The target is a phage ABA sandwich domain-containing protein from Paenibacillus.

Target sequence: MTLTREEIQGIKPGRELDALIAKEVFGWHYGPYHTELRKYSTHIVAAWEVFVKFDLPSVGMYVDEDDNEWFTCNIGTHRATGKTGPEAICKCALLAVLGL

Starting nanobody, numbered sequentially along the chain: QVQLVESGGGLVQAGGSLRLSCAASGNDLSPLEAGWYRQTPGSQRELVATITRPTRGSAGNTNYVDSVKGRFTISGDNAKNTVYLQMSSLKPEDTAVYYCNLFAWRSGSGTLTPYWGQGTQVTVSS

A model of the two together, with the target as the first chain:
Amino acid sequence: MTLTREEIQGIKPGRELDALIAKEVFGWHYGPYHTELRKYSTHIVAAWEVFVKFDLPSVGMYVDEDDNEWFTCNIGTHRATGKTGPEAICKCALLAVLGL
Amino acid sequence: QVQLVESGGGLVQAGGSLRLSCAASGNDLSPLEAGWYRQTPGSQRELVATITRPTRGSAGNTNYVDSVKGRFTISGDNAKNTVYLQMSSLKPEDTAVYYCNLFAWRSGSGTLTPYWGQGTQVTVSS
């Protein structure tokens, strides 16, 4: 099954997203229950390990019309947003490695 | 340049208390998240506690590793760019080097950047 941009943008932070990051970014095949699976999508230090795998990545933040904070991650031409830094980083990393 | 300076470590008997401080020096920082991590020789660095900056309409969030819940409290003083870790009911297994961490944007760069202190030793004797 091939992931789409919309499917990636809709994935909630958590162990399934963490497992997908381990597989696609690091080539590690962990199940969501594996104790060695890092909490990439919920913890900023773990997300930073993903972030530094890419050339010239960036993370910014903006506030929308309803005073909600949003985080944006850019990697080359790829961009993703999330409610937290780790979410934005992980989604952007998936888009980048999958060419989406 | 940004410098994080930890203080407050030392030797304490089991059941005792310590208060760690981490002061950030440097101008034009916009903090996102600060935290305390600890490490023993031969092990990877472990999250102890984190605190996020307050958002519009929300207080900052704290997070703790399970082994310190109810015993440790992280707090911040925005006026002094300082983060604290109040440690109570200390156990020998809390013995480690404690590192302060800060993720922040610098004015003019727009790039989120992590900063780490040099560490302060906490030793809990039985």

All structures and binding outcomes here are computed, and none has been measured.

## Mutant 1

Q: In the starting design, our first reference, Thr55 (CDR2) rests against target Glu69, Arg56 touches target Val63 and salt-bridges to Asp67, and Pro114 (CDR3) lies on target Trp48. What does T55S+R56K+P114D do?

A: Predicted affinity falls sharply, and no reliable pose emerges. Aspartate probably suits the tryptophan ring poorly, though any of the changes could be responsible.

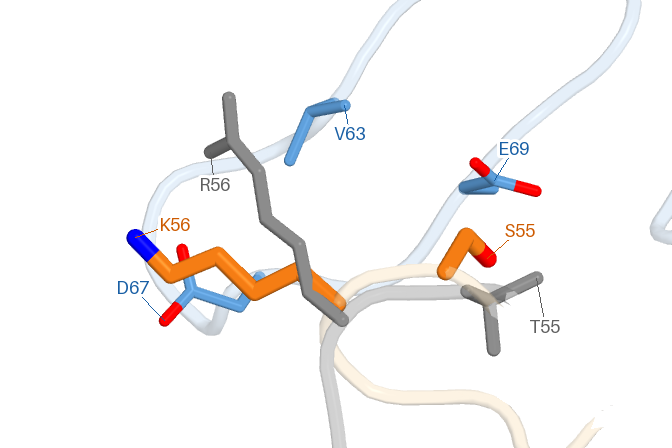
R56K and T55S on the reference pose near target Val63, Asp67 and Glu69, with old side chains gray, new ones orange and target residues blue. In every panel, a dashed line is a polar contact in that particular model; only those that persist from model to model count as bonds in the text.

## Mutant 2

Q: Binder Leu32 (CDR1) contacts target Phe71, and binder Gly110 (CDR3) grazes target Val59. How does L32F+G110P fare?

A: It is predicted to bind far more weakly, with its placement uncertain. Phenylalanine may crowd the site, or proline may restrict the loop.

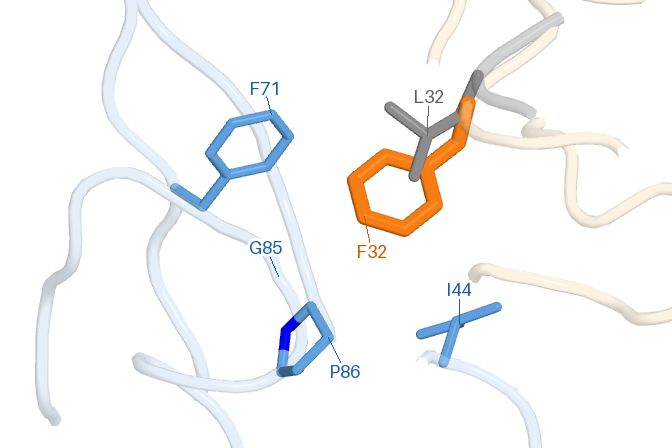
L32F near target Ile44 and Phe71.

## Mutant 3

Q: L32H+L112W replaces the binder leucine beside target Phe71 and the CDR3 leucine against target Trp48 and Val59. What do rings do here?

A: They are expected to hurt badly, and the model finds no dependable complex. Histidine may be too polar, or tryptophan too large.

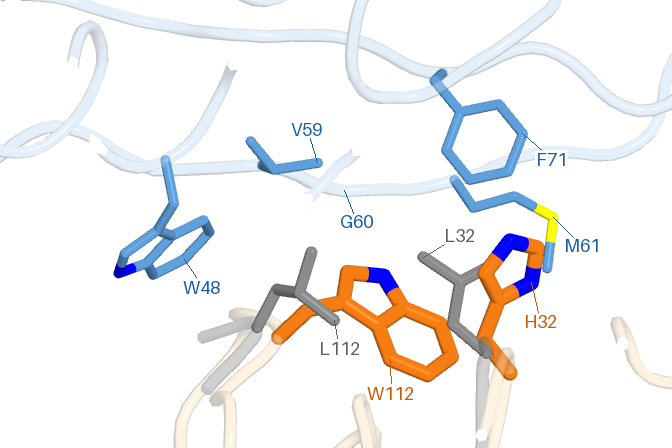
L112W and L32H on the reference pose, with target Trp48, Val59 and Phe71.

## Mutant 4

Q: Binder Glu33 (CDR1) only brushes target Ile44, as binder Thr113 (CDR3) does target Trp48. What comes of the more hydrophobic E33M+T113I?

A: Predicted affinity drops steeply, leaving no clear pose. Such faint original contacts do not explain the loss.

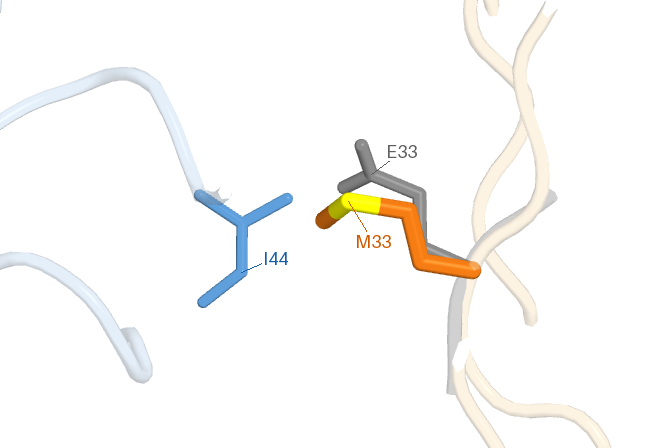
E33M on the reference pose, beside target Ile44.

## Mutant 5

Q: Binder Trp105 (CDR3) hydrogen-bonds to the target's Val59 backbone and covers Gly60, Met61 and Phe71. Binder Leu32 also meets Phe71, while Arg56 engages target Val63 and Asp67. What about L32M+R56V+W105F?

A: This mutant is predicted to bind more tightly and becomes the reference. Met32 keeps Phe71, Val56 loses the salt bridge, and Phe105 retains Gly60 and Met61. Tryptophan's hydrogen bond disappears, but binder Leu112 gains a backbone-to-backbone one with target Val59. The smaller ring may let CDR3 settle against that strand, although no change is tested alone.

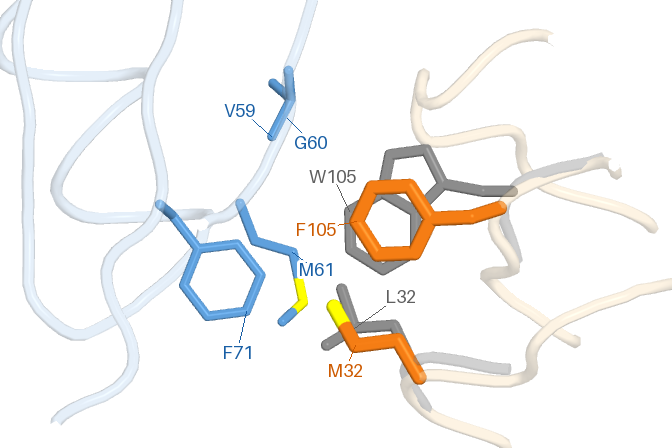
W105F and L32M with target Val59, Gly60, Met61 and Phe71.

## Mutant 6

Q: Binder Pro114 sits against target Trp48. How does P114V, which keeps the side chain nonpolar, compare?

A: The change is expected to hurt greatly, and the pose becomes unreliable. Proline probably supplies both a ring that fits the tryptophan and a constrained CDR3 backbone.

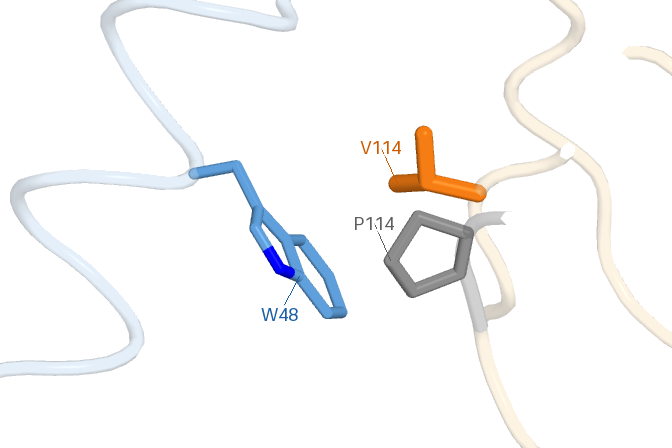
P114V beside target Trp48.

## Mutant 7

Q: Binder Val56 grazes target Asp67, Phe105 covers target Gly60 and Met61, and Thr111 (CDR3) skims target Ser58 and Val59. What follows from V56Y+F105L+T111M?

A: Predicted affinity is about level, so the reference stays. The pose shifts: Tyr56 has no lasting contact, Leu105 only brushes target Val59, and Met111 reaches target Phe51 and Pro57. Binder Met32 and Arg53 now meet target Met61, and the backbone bond to Val59 passes from binder Leu112 to Gly110. Gains and losses seem to cancel.

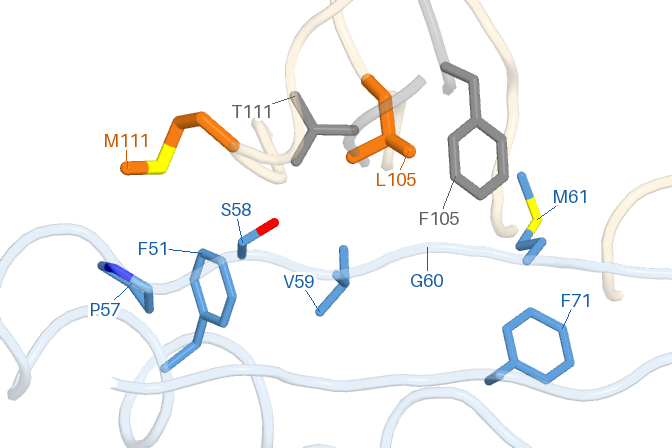
F105L and T111M with target Phe51, Pro57, Val59 and Met61.

## Mutant 8

Q: Binder Thr55 touches target Glu69. What does the positive charge of T55K bring?

A: Predicted affinity hardly moves, and the change is not kept. Lys55 holds the contact and adds a salt bridge to Glu69, perhaps repaying only the cost of desolvating and ordering the lysine.

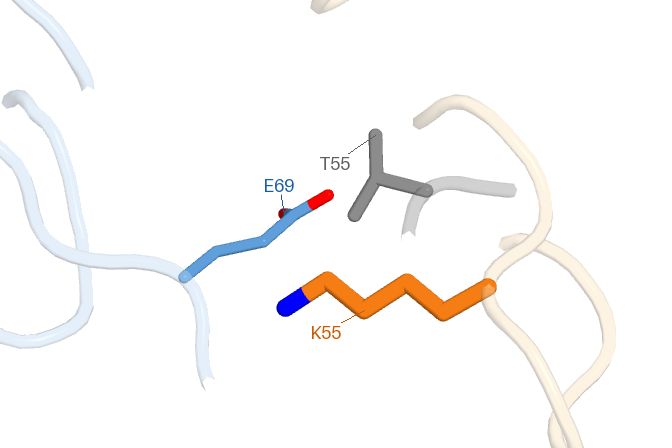
T55K beside target Glu69.

## Mutant 9

Q: In CDR3, Asn101 skims target Val45, Phe103 nestles among target Ile44, Val45 and Trp48, and Leu112 meets target Trp48 and Val59. How does N101T+F103M+L112Y do?

A: Much weaker binding is predicted, without a trustworthy pose. Methionine may fill the helical patch less well than a ring, or tyrosine may not fit where leucine does.

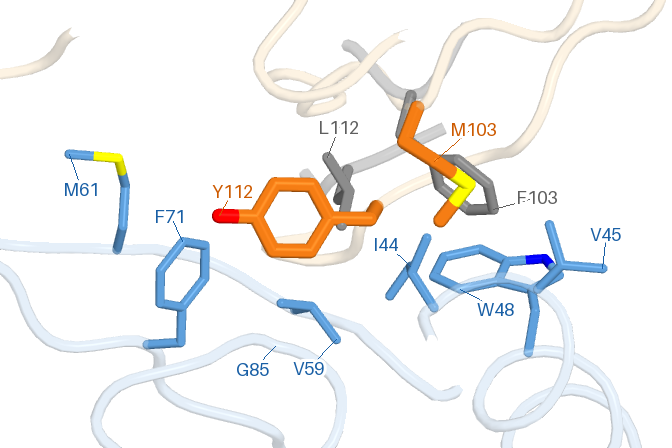
L112Y and F103M on the reference pose, with target Ile44, Val45, Trp48 and Val59.

## Mutant 10

Q: What happens when F103Q alone replaces the binder ring against target Ile44, Val45 and Trp48?

A: Predicted affinity plunges, and the model cannot place the binder reliably. A polar amide is probably a poor partner for these hydrophobic side chains.

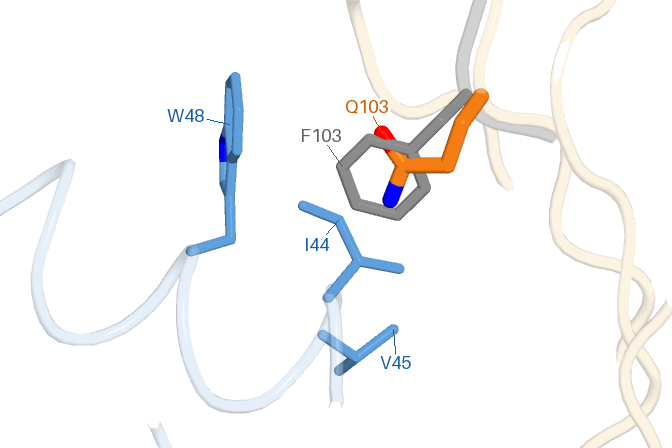
F103Q on the reference pose, with target Ile44, Val45 and Trp48.

## Mutant 11

Q: Binder Ala34 (CDR1) and Thr113 have no persistent target contact, and Val56 just reaches target Asp67. What is the effect of A34M+V56R+T113F?

A: The combination is expected to hurt severely, and no convincing complex forms. The old contacts offer no explanation, though added bulk at 34 or 113 might disturb the binder's loops.

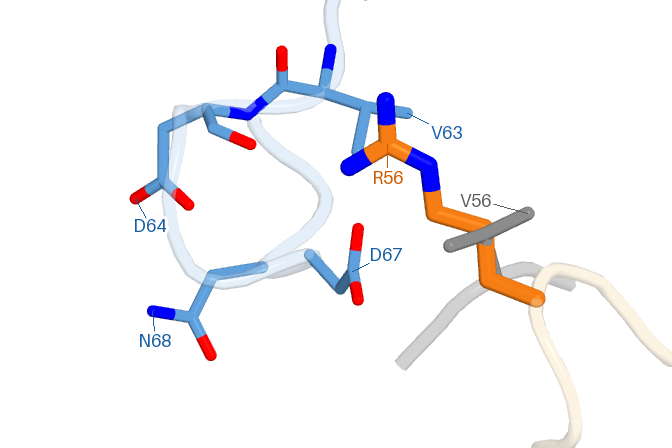
V56R on the reference pose, near target Val63 and Asp67.

## Mutant 12

Q: Binder Leu112 lies against target Trp48 and Val59, sharing a backbone hydrogen bond with the latter. What does shortening it through L112V do?

A: The mutant is predicted to bind far more weakly, in no settled pose. Valine may be too short to span both residues. Since mutants with larger rings here also fare poorly, the fit looks specific.

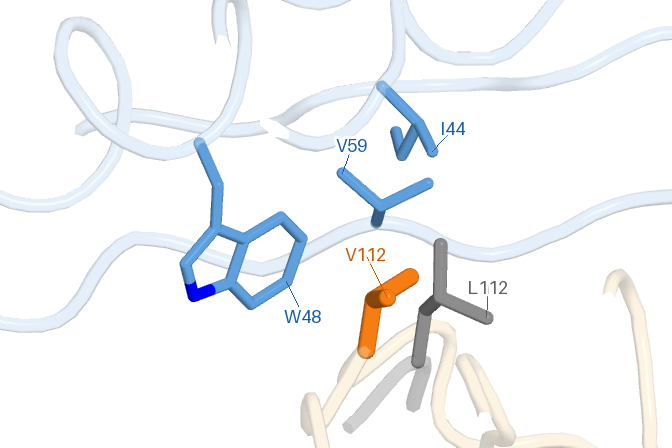
L112V on the reference pose, with target Trp48 and Val59.

## Mutant 13

Q: Binder Ser30 (CDR1) makes no regular target contact, and Val56 grazes target Asp67. How does S30D+V56R compare?

A: Predicted affinity rises, and both changes enter the reference. Arg56 restores the salt bridge to Asp67, a plausible source of the gain, though Asp30 could contribute without touching the target. This suggests that mutant 11 suffers from its other changes.

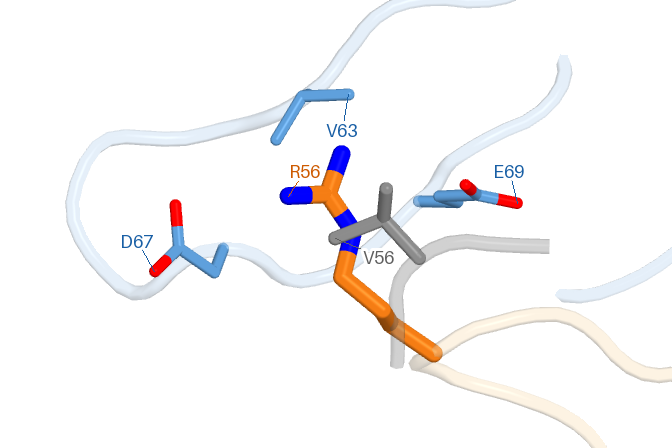
V56R with target Val63, Asp67 and Glu69.

## Mutant 14

Q: Binder Thr113, between Leu112 and Pro114, has no stable target contact. What does T113H do?

A: It is expected to help, and this mutant is the new reference. His113 lightly touches target Trp48, and binder Met32 gains contact with target Ile44. The benefit may come indirectly from loop seating, since mutants carrying isoleucine or phenylalanine at 113, alongside other changes, do poorly.

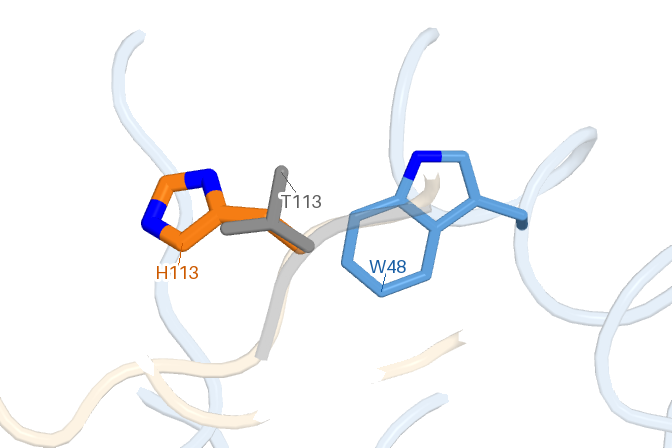
T113H beside target Trp48.

## Mutant 15

Q: P114S puts a small polar residue where the binder's proline meets target Trp48. What is the result?

A: Predicted affinity falls a long way, and the pose is uncertain. Like valine, serine lacks the ring and backbone constraint that this position appears to need.

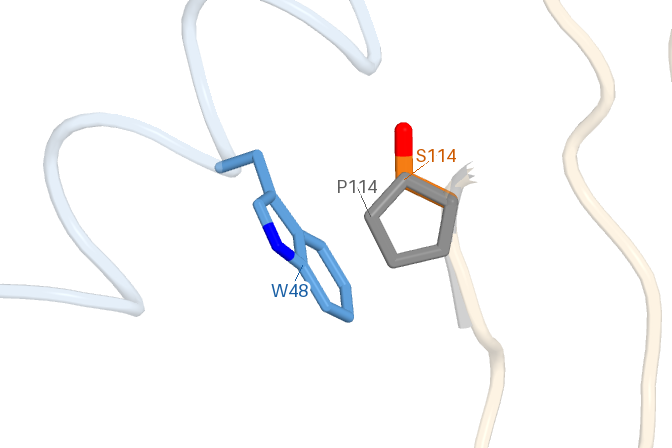
P114S on the reference pose, beside target Trp48.

## Mutant 16

Q: Binder Thr111 now rests on target Val59. What does removing a methyl group through T111S do?

A: This is expected to hurt a great deal. The pose shifts, and Ser111 only skims target Ser58 and Val59. The methyl may help seat the loop against the strand.

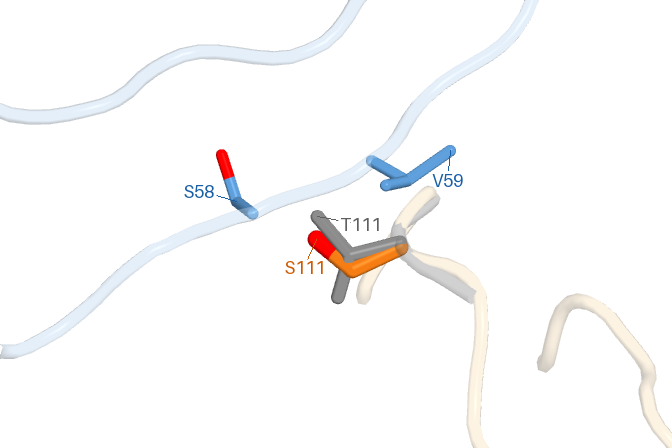
T111S with target Ser58 and Val59.

## Mutant 17

Q: Binder His113 brushes target Trp48, and Pro114 presses against it. How does H113Y+P114D fare?

A: It is predicted to bind much more weakly, with no credible pose. Losing proline is probably enough, judging by the single changes at 114, so tyrosine's effect remains unknown.

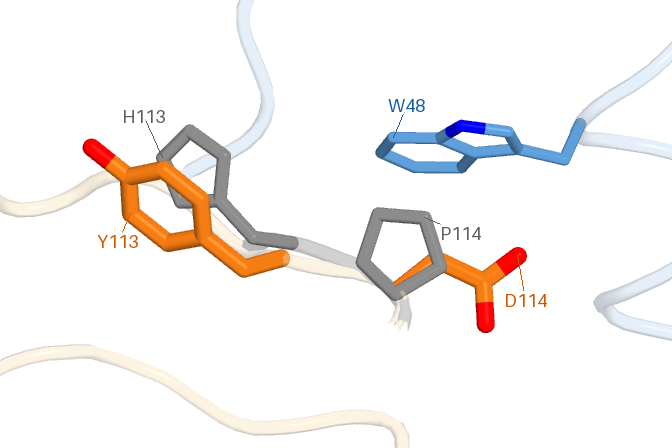
P114D and H113Y on the reference pose, with target Trp48.

## Mutant 18

Q: Binder Glu33 grazes target Ile44, Arg56 pairs with target Asp67, and Leu112 holds target Trp48 and Val59. What about E33K+R56Y+L112V?

A: Predicted affinity drops heavily, and the binder's placement is unclear. L112V is damaging alone in mutant 12 and may account for this, with the lost arginine charge possibly adding to it.

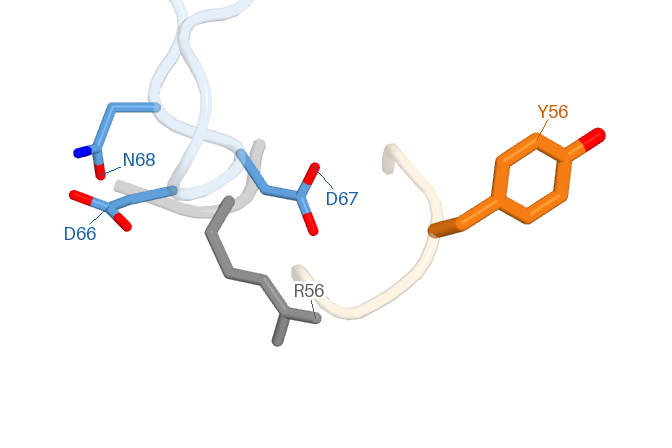
R56Y on the reference pose, near target Asp66, Asp67 and Asn68.

## Mutant 19

Q: Binder Arg56 salt-bridges to target Asp67, Phe105 now covers target Gly60, Met61 and Phe71, and Gly108 (CDR3) has no consistent contact. What does R56G+F105W+G108S do?

A: Weaker binding is predicted, so the reference stands. Trp105 keeps those contacts and adds target Val59, but neither Gly56 nor Ser108 engages the target. A salt bridge from binder Arg53 to target Glu69 also disappears. Losing CDR2's charge pairs may outweigh the larger ring's coverage.

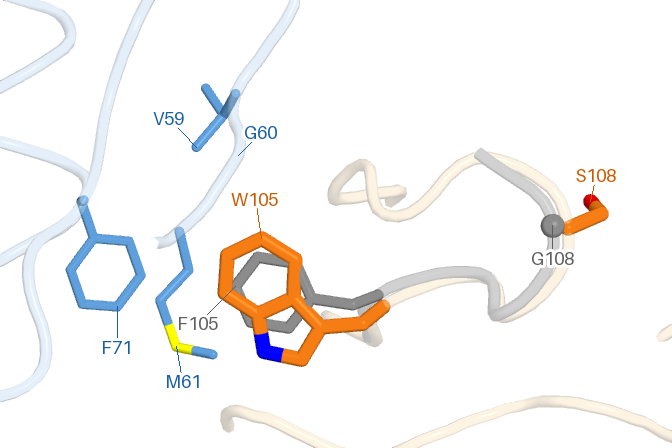
F105W and G108S with target Val59, Gly60, Met61 and Phe71.

## What the predictions favor

The best design is mutant 14, carrying S30D+L32M+W105F+T113H, with Arg56 back in place. It has a confidently modelled interface and is predicted to bind far more tightly than the start.

Final sequence: QVQLVESGGGLVQAGGSLRLSCAASGNDLDPMEAGWYRQTPGSQRELVATITRPTRGSAGNTNYVDSVKGRFTISGDNAKNTVYLQMSSLKPEDTAVYYCNLFAFRSGSGTLHPYWGQGTQVTVSS

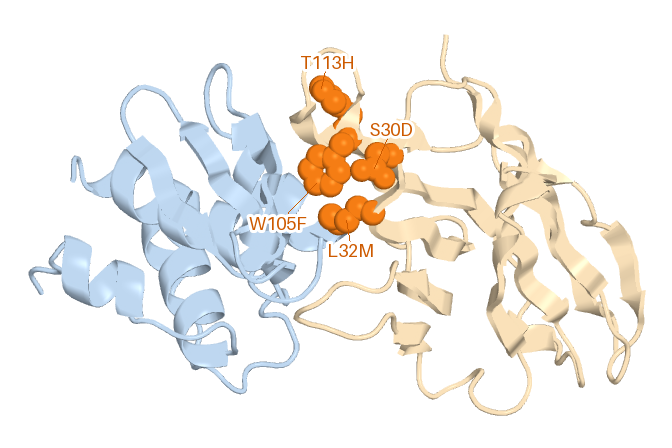
The final complex, with the target pale blue, the binder pale orange and side chains that differ from the start as orange spheres.

The predictions favor closely fitting nonpolar side chains over the target's helical Ile44, Val45 and Trp48. Binder Phe103 covers this patch, Pro114 and Leu112 meet Trp48, and framework Tyr37 and Trp116, never varied, contact Val45. Histidine is favored over threonine at 113.

Along the target's strands, the preferred arrangement has binder Thr111 on Val59, the Leu112 backbone bonded to that same residue, and Phe105 over Gly60, Met61 and Phe71. Flexible binder Met32 spans target Ile44 and Phe71. Target Asp67 and Glu69 suit the positive charges of binder Arg56 and Arg53, while an extra lysine at 55 brings no predicted gain.

The changes to avoid, by these predictions, are replacing Pro114, making position 103 polar, and trimming Leu112 or Thr111. Rings at 32 or 112 also look risky, though they are tested only in combination.